Substitutions in an antibody Fv modelled against a ricin B lectin domain

The starting design is an antibody Fv that sits on a surface formed mostly by loops of its target, a ricin B lectin domain-containing protein from Pseudomonadota. All structures and binding effects described here are computed, not measured.

Target sequence: MARVFNITMGTGFALSINPKSQDIGGQLILNVLDPGSPLQQWQWLFMPGVQASFLYNPARNLCAAPKSVSQGAHIVLNPMSLEPHSANTFQVLGNVNAAVRPPADTNLNLNAFGNSWAAGTAVGLWSWSGGKANEVWTSTSA

Starting design: VH: QVQLVQSGAEVKKPGASVKVSCKAFGYTFTTYFMHWVRQAPGQGLEWVGWIWPGEGATRYAQKFQGRVTMTRDTSISTAYMELSRLRSDDTAVYYCARNGKNPDGDFESWGQGTMVTVSS VL: DIQMTQSPSSVSASVGDRVTIACQASQYILSALNWYQQRPGKAPQLLIYKASSLQSGVPSRFSGSGSGTDFTLTINSLQPEDFATYYCQQDYKGPFTFGGGTKLEIK

Computed backbone of the complex, before any changes:
Amino acid sequence: MARVFNITMGTGFALSINPKSQDIGGQLILNVLDPGSPLQQWQWLFMPGVQASFLYNPARNLCAAPKSVSQGAHIVLNPMSLEPHSANTFQVLGNVNAAVRPPADTNLNLNAFGNSWAAGTAVGLWSWSGGKANEVWTSTSA
Amino acid sequence: QVQLVQSGAEVKKPGASVKVSCKAFGYTFTTYFMHWVRQAPGQGLEWVGWIWPGEGATRYAQKFQGRVTMTRDTSISTAYMELSRLRSDDTAVYYCARNGKNPDGDFESWGQGTMVTVSS
Amino acid sequence: DIQMTQSPSSVSASVGDRVTIACQASQYILSALNWYQQRPGKAPQLLIYKASSLQSGVPSRFSGSGSGTDFTLTINSLQPEDFATYYCQQDYKGPFTFGGGTKLEIK
């Protein structure tokens, strides 16, 4: 059984499906950490062929993926069957304050836009800024 | 060449509202954050909040929450900051500032400032 | 919120002098520290970003150093146009916060 995680930013916030947009194409947000919420429960499902993992939400049977591999692109919900898998997966090394990067362009990473520490903040891809607090993420057992 | 041009000085009574504009030139308005920073006379700089003009998303410093509204009109590349229920300690120069290529916090370009004076 | 403390609050110096301004963060901020110059009656201007990177168009007599919590702006061989107020600012974690400023005055 794959481990279930919350993907946290700091101690009080986590990557979440937007409650108002839970289907394919729904944009992900930063939300107040709620470890029991199915909208904040994720699994890292490794894909050996691309050396990266799906960030999978079992409650919706969808994965997190960038809308495009470009700066300012939102993270959205995609079906895991959508190809190429390199566009639907992430590389992450370690489980504490780690960058989460698209395999197709590792100069980009998961970012809470505007360095905003509030529920509803957009999450997307942005260039690395040296490990600022809004671009490093911790996988915490849920 | 990036340029931010702000509306002119305002004099207001306590309890009124003020709306300051910031027109952007020389870059794609929708792809950078626009911040507002104020400076009371003889005092330092204080961050008010930001707007992301592409989507209209905003975030405000807690002390301004409920009194400030930031908006934009992308057709004329203009950001706005409206501050309501004005008090004498809101007297300040209000600047708009755009982030640099660093994604979130180095204020590379600044407007000229708009003096807002709140007096009885 | 991360508090930024500048010292000194003011300094008097002569043209040609070397001046050092300190900035301290209330917590570790990596090198996410910016410096601004504000001349009287003007908007602030970015001088230094990422603690030590010189903004385009800024004279080489300005330099920044430090990481973690302790940062320094140095101005070598002061010029008349350098008499202004200097602010540090962190962009490690929102909300973004400024130091109280250091006023550099002619002696």

Binder residues are marked HC (heavy chain) or LC (light chain), and unmarked residues belong to the target. Numbering is sequential along each chain and follows no antibody scheme.

The heavy chain lies against F113, G114, S116 and W126 and reaches out to H74. The light chain covers N115, W117 and the loop from G131 to A133. Both chains meet at K132, which forms salt bridges with HC D104 and LC D91. Each trial modifies the best design so far, called the reference, and is compared with it.

The first trial, LC D91Y, replaces the CDR-L3 aspartate that pairs with K132. Predicted affinity is far lower, and the variant cannot be placed reliably on the target. Tyrosine removes the negative charge and adds a bulky ring, and either change could disturb the site around the lysine.

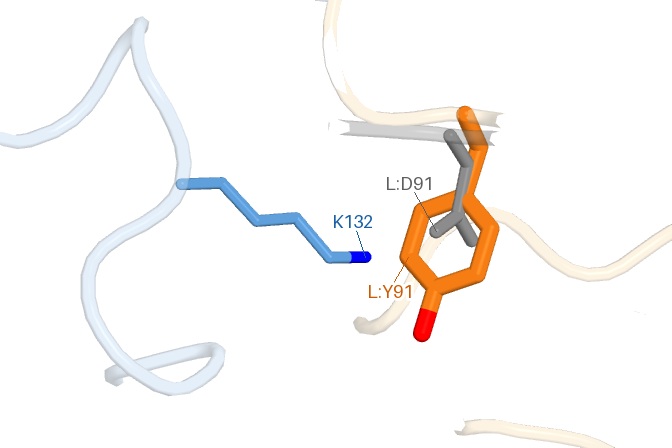
LC D91Y is laid onto the earlier design's pose beside K132, with the old side chain in gray, the new one in orange and the target in blue. These views use one predicted model apiece and draw its polar contacts as dashes; the text goes by what most predictions agree on, which may be fewer bonds.

HC E55M alters a CDR-H2 glutamate that rests against H74 and hydrogen bonds to it. This variant also has much lower predicted affinity, with no dependable binding geometry. Methionine has a similar reach but is a poor hydrogen-bond partner, which suggests that the polar tip of the glutamate matters.

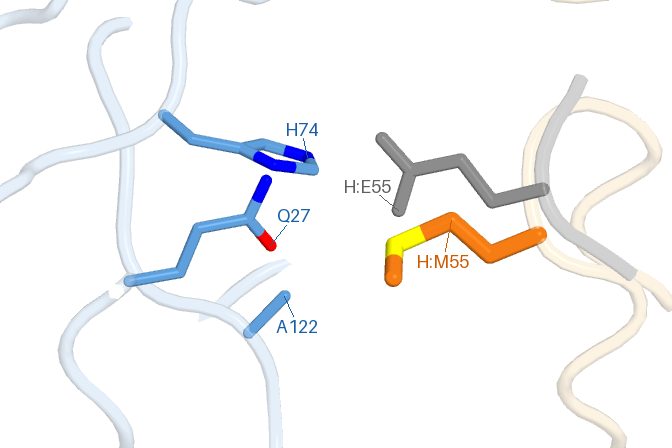
HC E55M is shown with target residues Q27, H74 and A122.

In CDR-L1, LC A32F replaces an alanine that touches only K132. Predicted affinity is higher, and the variant becomes the reference. The phenyl ring lies along S129, G130, G131 and K132, while LC L30 loses contact with G131 and HC W52 gains contact with G72. Glycines leave the backbone of a loop exposed, so the ring probably finds a surface to cover that alanine cannot reach.

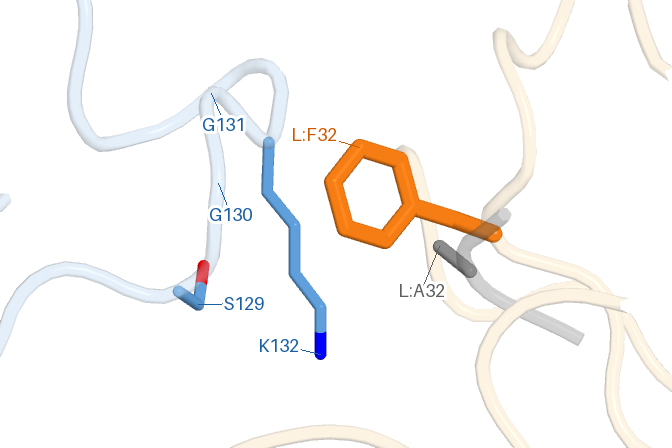
LC A32F is shown with the target loop from S129 to K132.

HC D104W changes a CDR-H3 aspartate that holds K132 through a salt bridge and a hydrogen bond from its own backbone. The result is far lower predicted affinity, and the arrangement of the complex becomes uncertain. As at LC 91, a large aromatic side chain seems unable to stand in for a small acid next to the lysine.

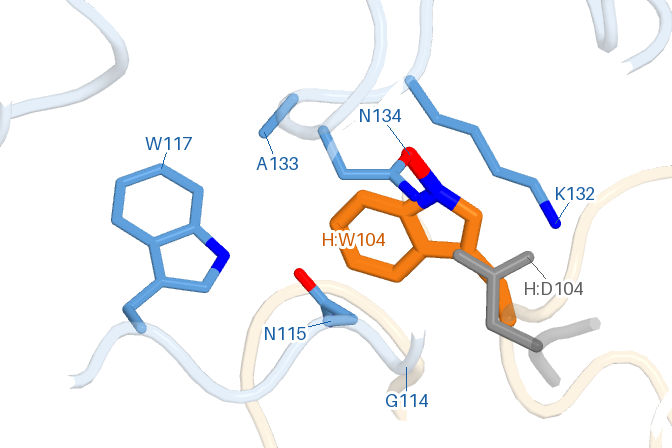
HC D104W is shown among G114, N115, W117, K132, A133 and N134.

LC K93S shortens a CDR-L3 lysine that lies against W117 and A133. Predicted affinity is lower. Serine only grazes these residues and N115, and the hydrogen bond from neighbouring LC G94 now goes to the backbone of N115. The lysine's long hydrocarbon stem likely supplies packing that serine lacks.

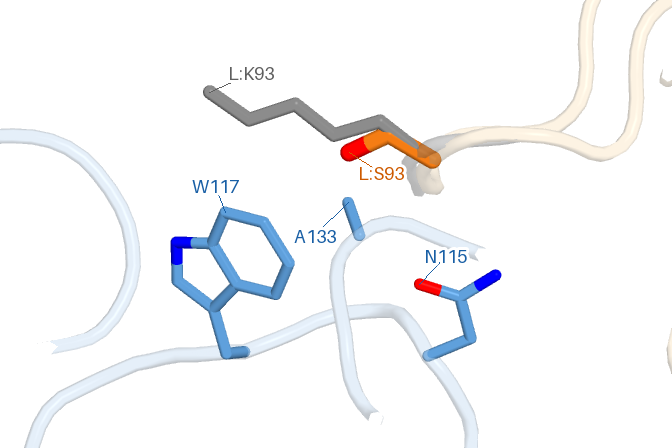
LC K93S is shown with N115, W117 and A133.

The next trial is HC R59A + HC N102E. The CDR-H2 arginine contacts and hydrogen bonds to S116, whereas the CDR-H3 asparagine just brushes W126 and S129. Together the substitutions give higher predicted affinity, and both are carried forward. Alanine hardly reaches S116 and glutamate has no consistent partner, so the contacts do not explain the gain. Neither substitution can be credited alone.

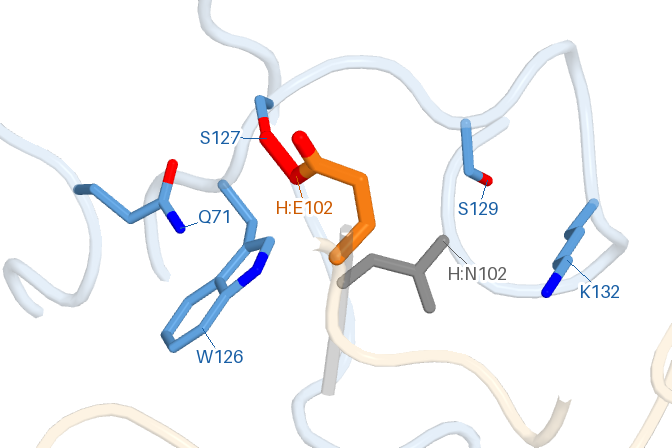
HC N102E is shown with Q71, W126, S127, S129 and K132.

HC P103E + LC G94A replaces a CDR-H3 proline that leans on W126 and a CDR-L3 glycine whose backbone hydrogen bonds to N115. Predicted affinity falls far below that of the reference. The glutamate bonds to S129 and pairs with K132, the alanine touches N115, and hydrogen bonds appear elsewhere to Q71 and N134. However, LC Y92 loses its backbone bond to A133, and LC K93 loses its packing there. The added methyl group may displace CDR-L3, although the paired change leaves the cause open. New polar contacts evidently do not guarantee a better interface.

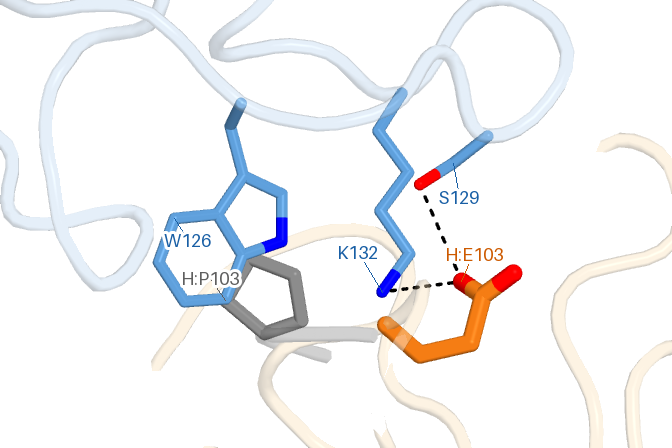
HC P103E is shown with W126, S129 and K132.

LC F32A returns alanine to the position where phenylalanine covers S129 through K132. The reversion lowers predicted affinity. Contact at this position shrinks to K132, and LC K50 loses a hydrogen bond to the S129 backbone, although HC D104 gains contact with N115. This supports the view that covering the loop is useful, with or without the heavy-chain substitutions now in place.

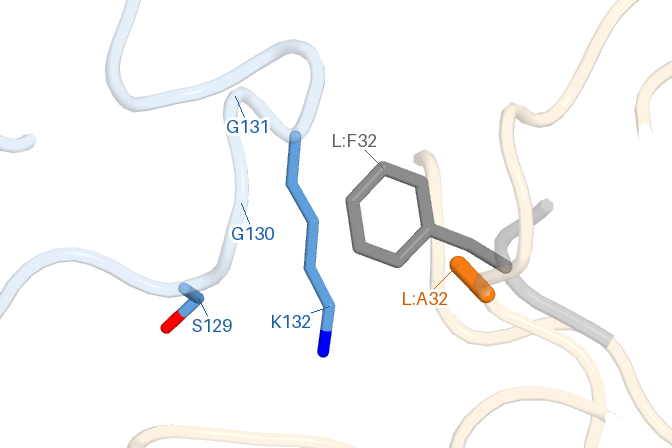
LC F32A is shown with S129, G130, G131 and K132.

HC W50H exchanges a CDR-H2 tryptophan that sits against G114 and hydrogen bonds to its backbone. Predicted affinity is lower with histidine, which still touches G114 but makes no such bond. Its smaller ring probably cannot put a donor where the indole NH sits.

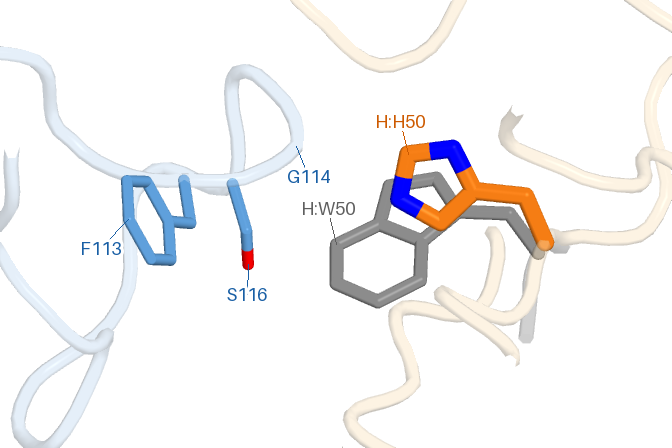
HC W50H is shown with F113, G114 and S116.

HC W50L puts an aliphatic side chain in place of the same tryptophan at G114. Here predicted affinity is much lower. Leucine keeps contact with G114 without the hydrogen bond, the Fv shifts on the target, and LC K50 loses its bond to S129. Taken with histidine, this suggests that tryptophan supplies both a well-placed donor and a flat ring that helps seat the binder.

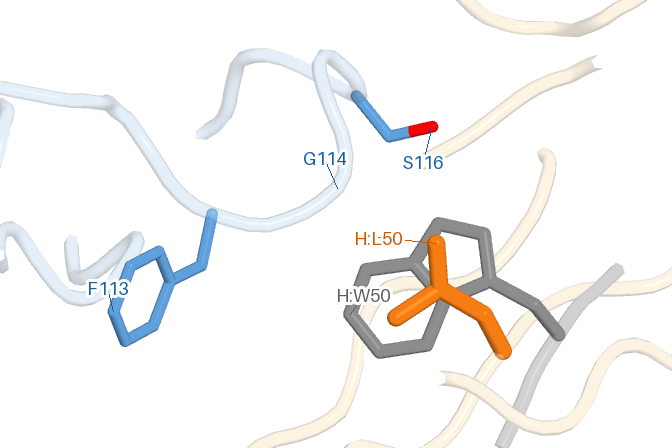
HC W50L is shown beside F113, G114 and S116.

HC A59L + LC K93F enlarges an alanine that scarcely meets S116 and replaces the lysine lying on W117 and A133. The pair has far lower predicted affinity and yields no trustworthy model of the complex. Either hydrophobic side chain could crowd the interface, but their effects cannot be separated.

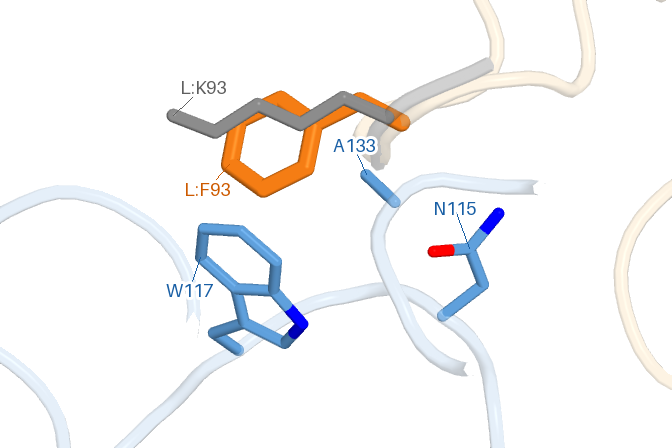
LC K93F is shown with N115, W117 and A133.

HC E102N + LC K93T restores asparagine in place of a glutamate with no persistent contact, and again changes the lysine beside W117 and A133. Predicted affinity is sharply lower. Asparagine skims W126, S127 and W128. Threonine touches and hydrogen bonds to W117 but gives up A133, and LC G94 loses its bond to N115. A disturbed CDR-L3, the loss of the glutamate, or both may be responsible.

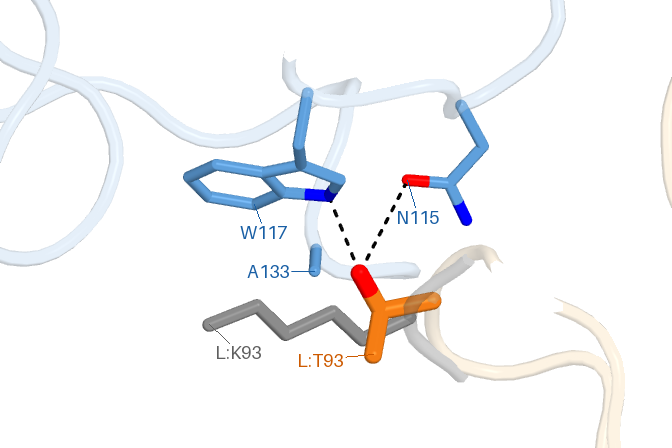
LC K93T is shown beside N115, W117 and A133.

LC F32W enlarges the ring that spans S129 through K132. Relative to the reference, predicted affinity is far lower. Tryptophan still meets S129, G130 and K132 but misses G131, and the bond from LC K50 to S129 disappears. Since alanine also ranks below phenylalanine, the loop appears to favor a particular size and shape over bulk as such.

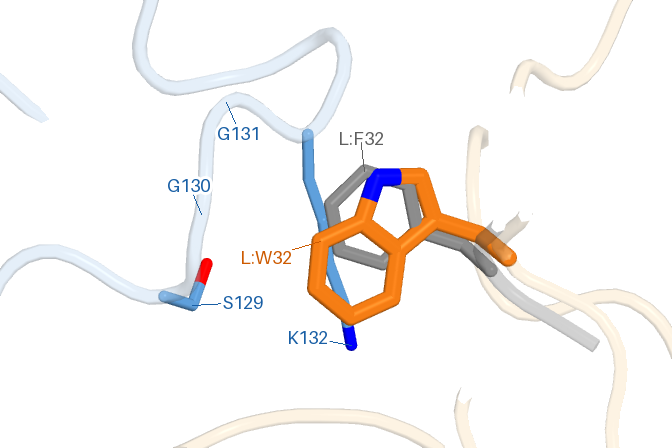
LC F32W is shown with the target loop from S129 to K132.

HC P103D places a short acid where proline rests on W126. Predicted affinity is higher, and the substitution is kept. The aspartate forms a salt bridge with K132, and its backbone hydrogen bonds to W126. Nearby, HC E102 settles against S127, HC D104 bonds to N134, and the LC D91 backbone bonds to N115. The gain plausibly comes from added charge complementarity and a backbone freed from the proline ring. Glutamate here also reaches K132, so the poor result of that earlier variant may reflect its extra length or the accompanying LC G94A.

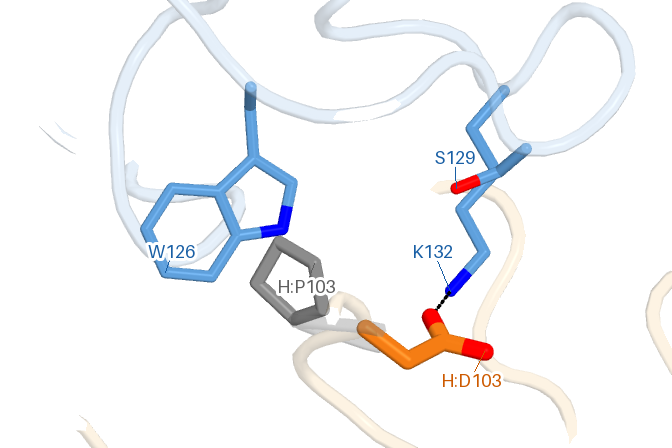
HC P103D is shown with W126, S129 and K132.

The best design overall carries LC A32F + HC R59A + HC N102E + HC P103D. Its predicted affinity is far higher than that of the starting design, and its interface is modelled with confidence.

Final design: VH: QVQLVQSGAEVKKPGASVKVSCKAFGYTFTTYFMHWVRQAPGQGLEWVGWIWPGEGATAYAQKFQGRVTMTRDTSISTAYMELSRLRSDDTAVYYCARNGKEDDGDFESWGQGTMVTVSS VL: DIQMTQSPSSVSASVGDRVTIACQASQYILSFLNWYQQRPGKAPQLLIYKASSLQSGVPSRFSGSGSGTDFTLTINSLQPEDFATYYCQQDYKGPFTFGGGTKLEIK

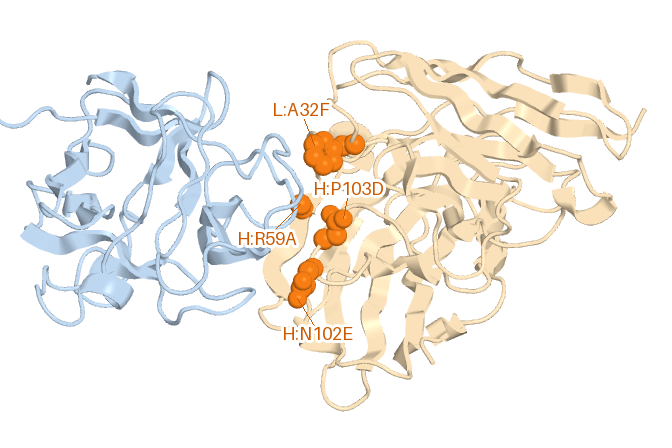
The whole final complex is shown with the target in pale blue, the binder in pale orange and the side chains that differ from the start as orange spheres.

Against this target, the predictions favor short acidic side chains around K132, supplied by HC D103, HC D104 and LC D91. They favor phenylalanine at LC 32 along the glycine-rich loop, tryptophan at HC 50 for the G114 backbone, and glutamate at HC 55 for H74. CDR-L3 fares best with LC K93 lying on W117 and A133 and with the backbone bonds of LC Y92 and LC G94 intact. Alanine at HC 59 and glutamate at HC 102 are supported only as a pair. The predictions disfavor aromatics in place of the aspartates at LC 91 and HC 104, a much smaller or a larger residue at LC 32, loss of the hydrogen bonds at HC 50 and HC 55, and changes that loosen CDR-L3 from A133, even when new polar contacts form.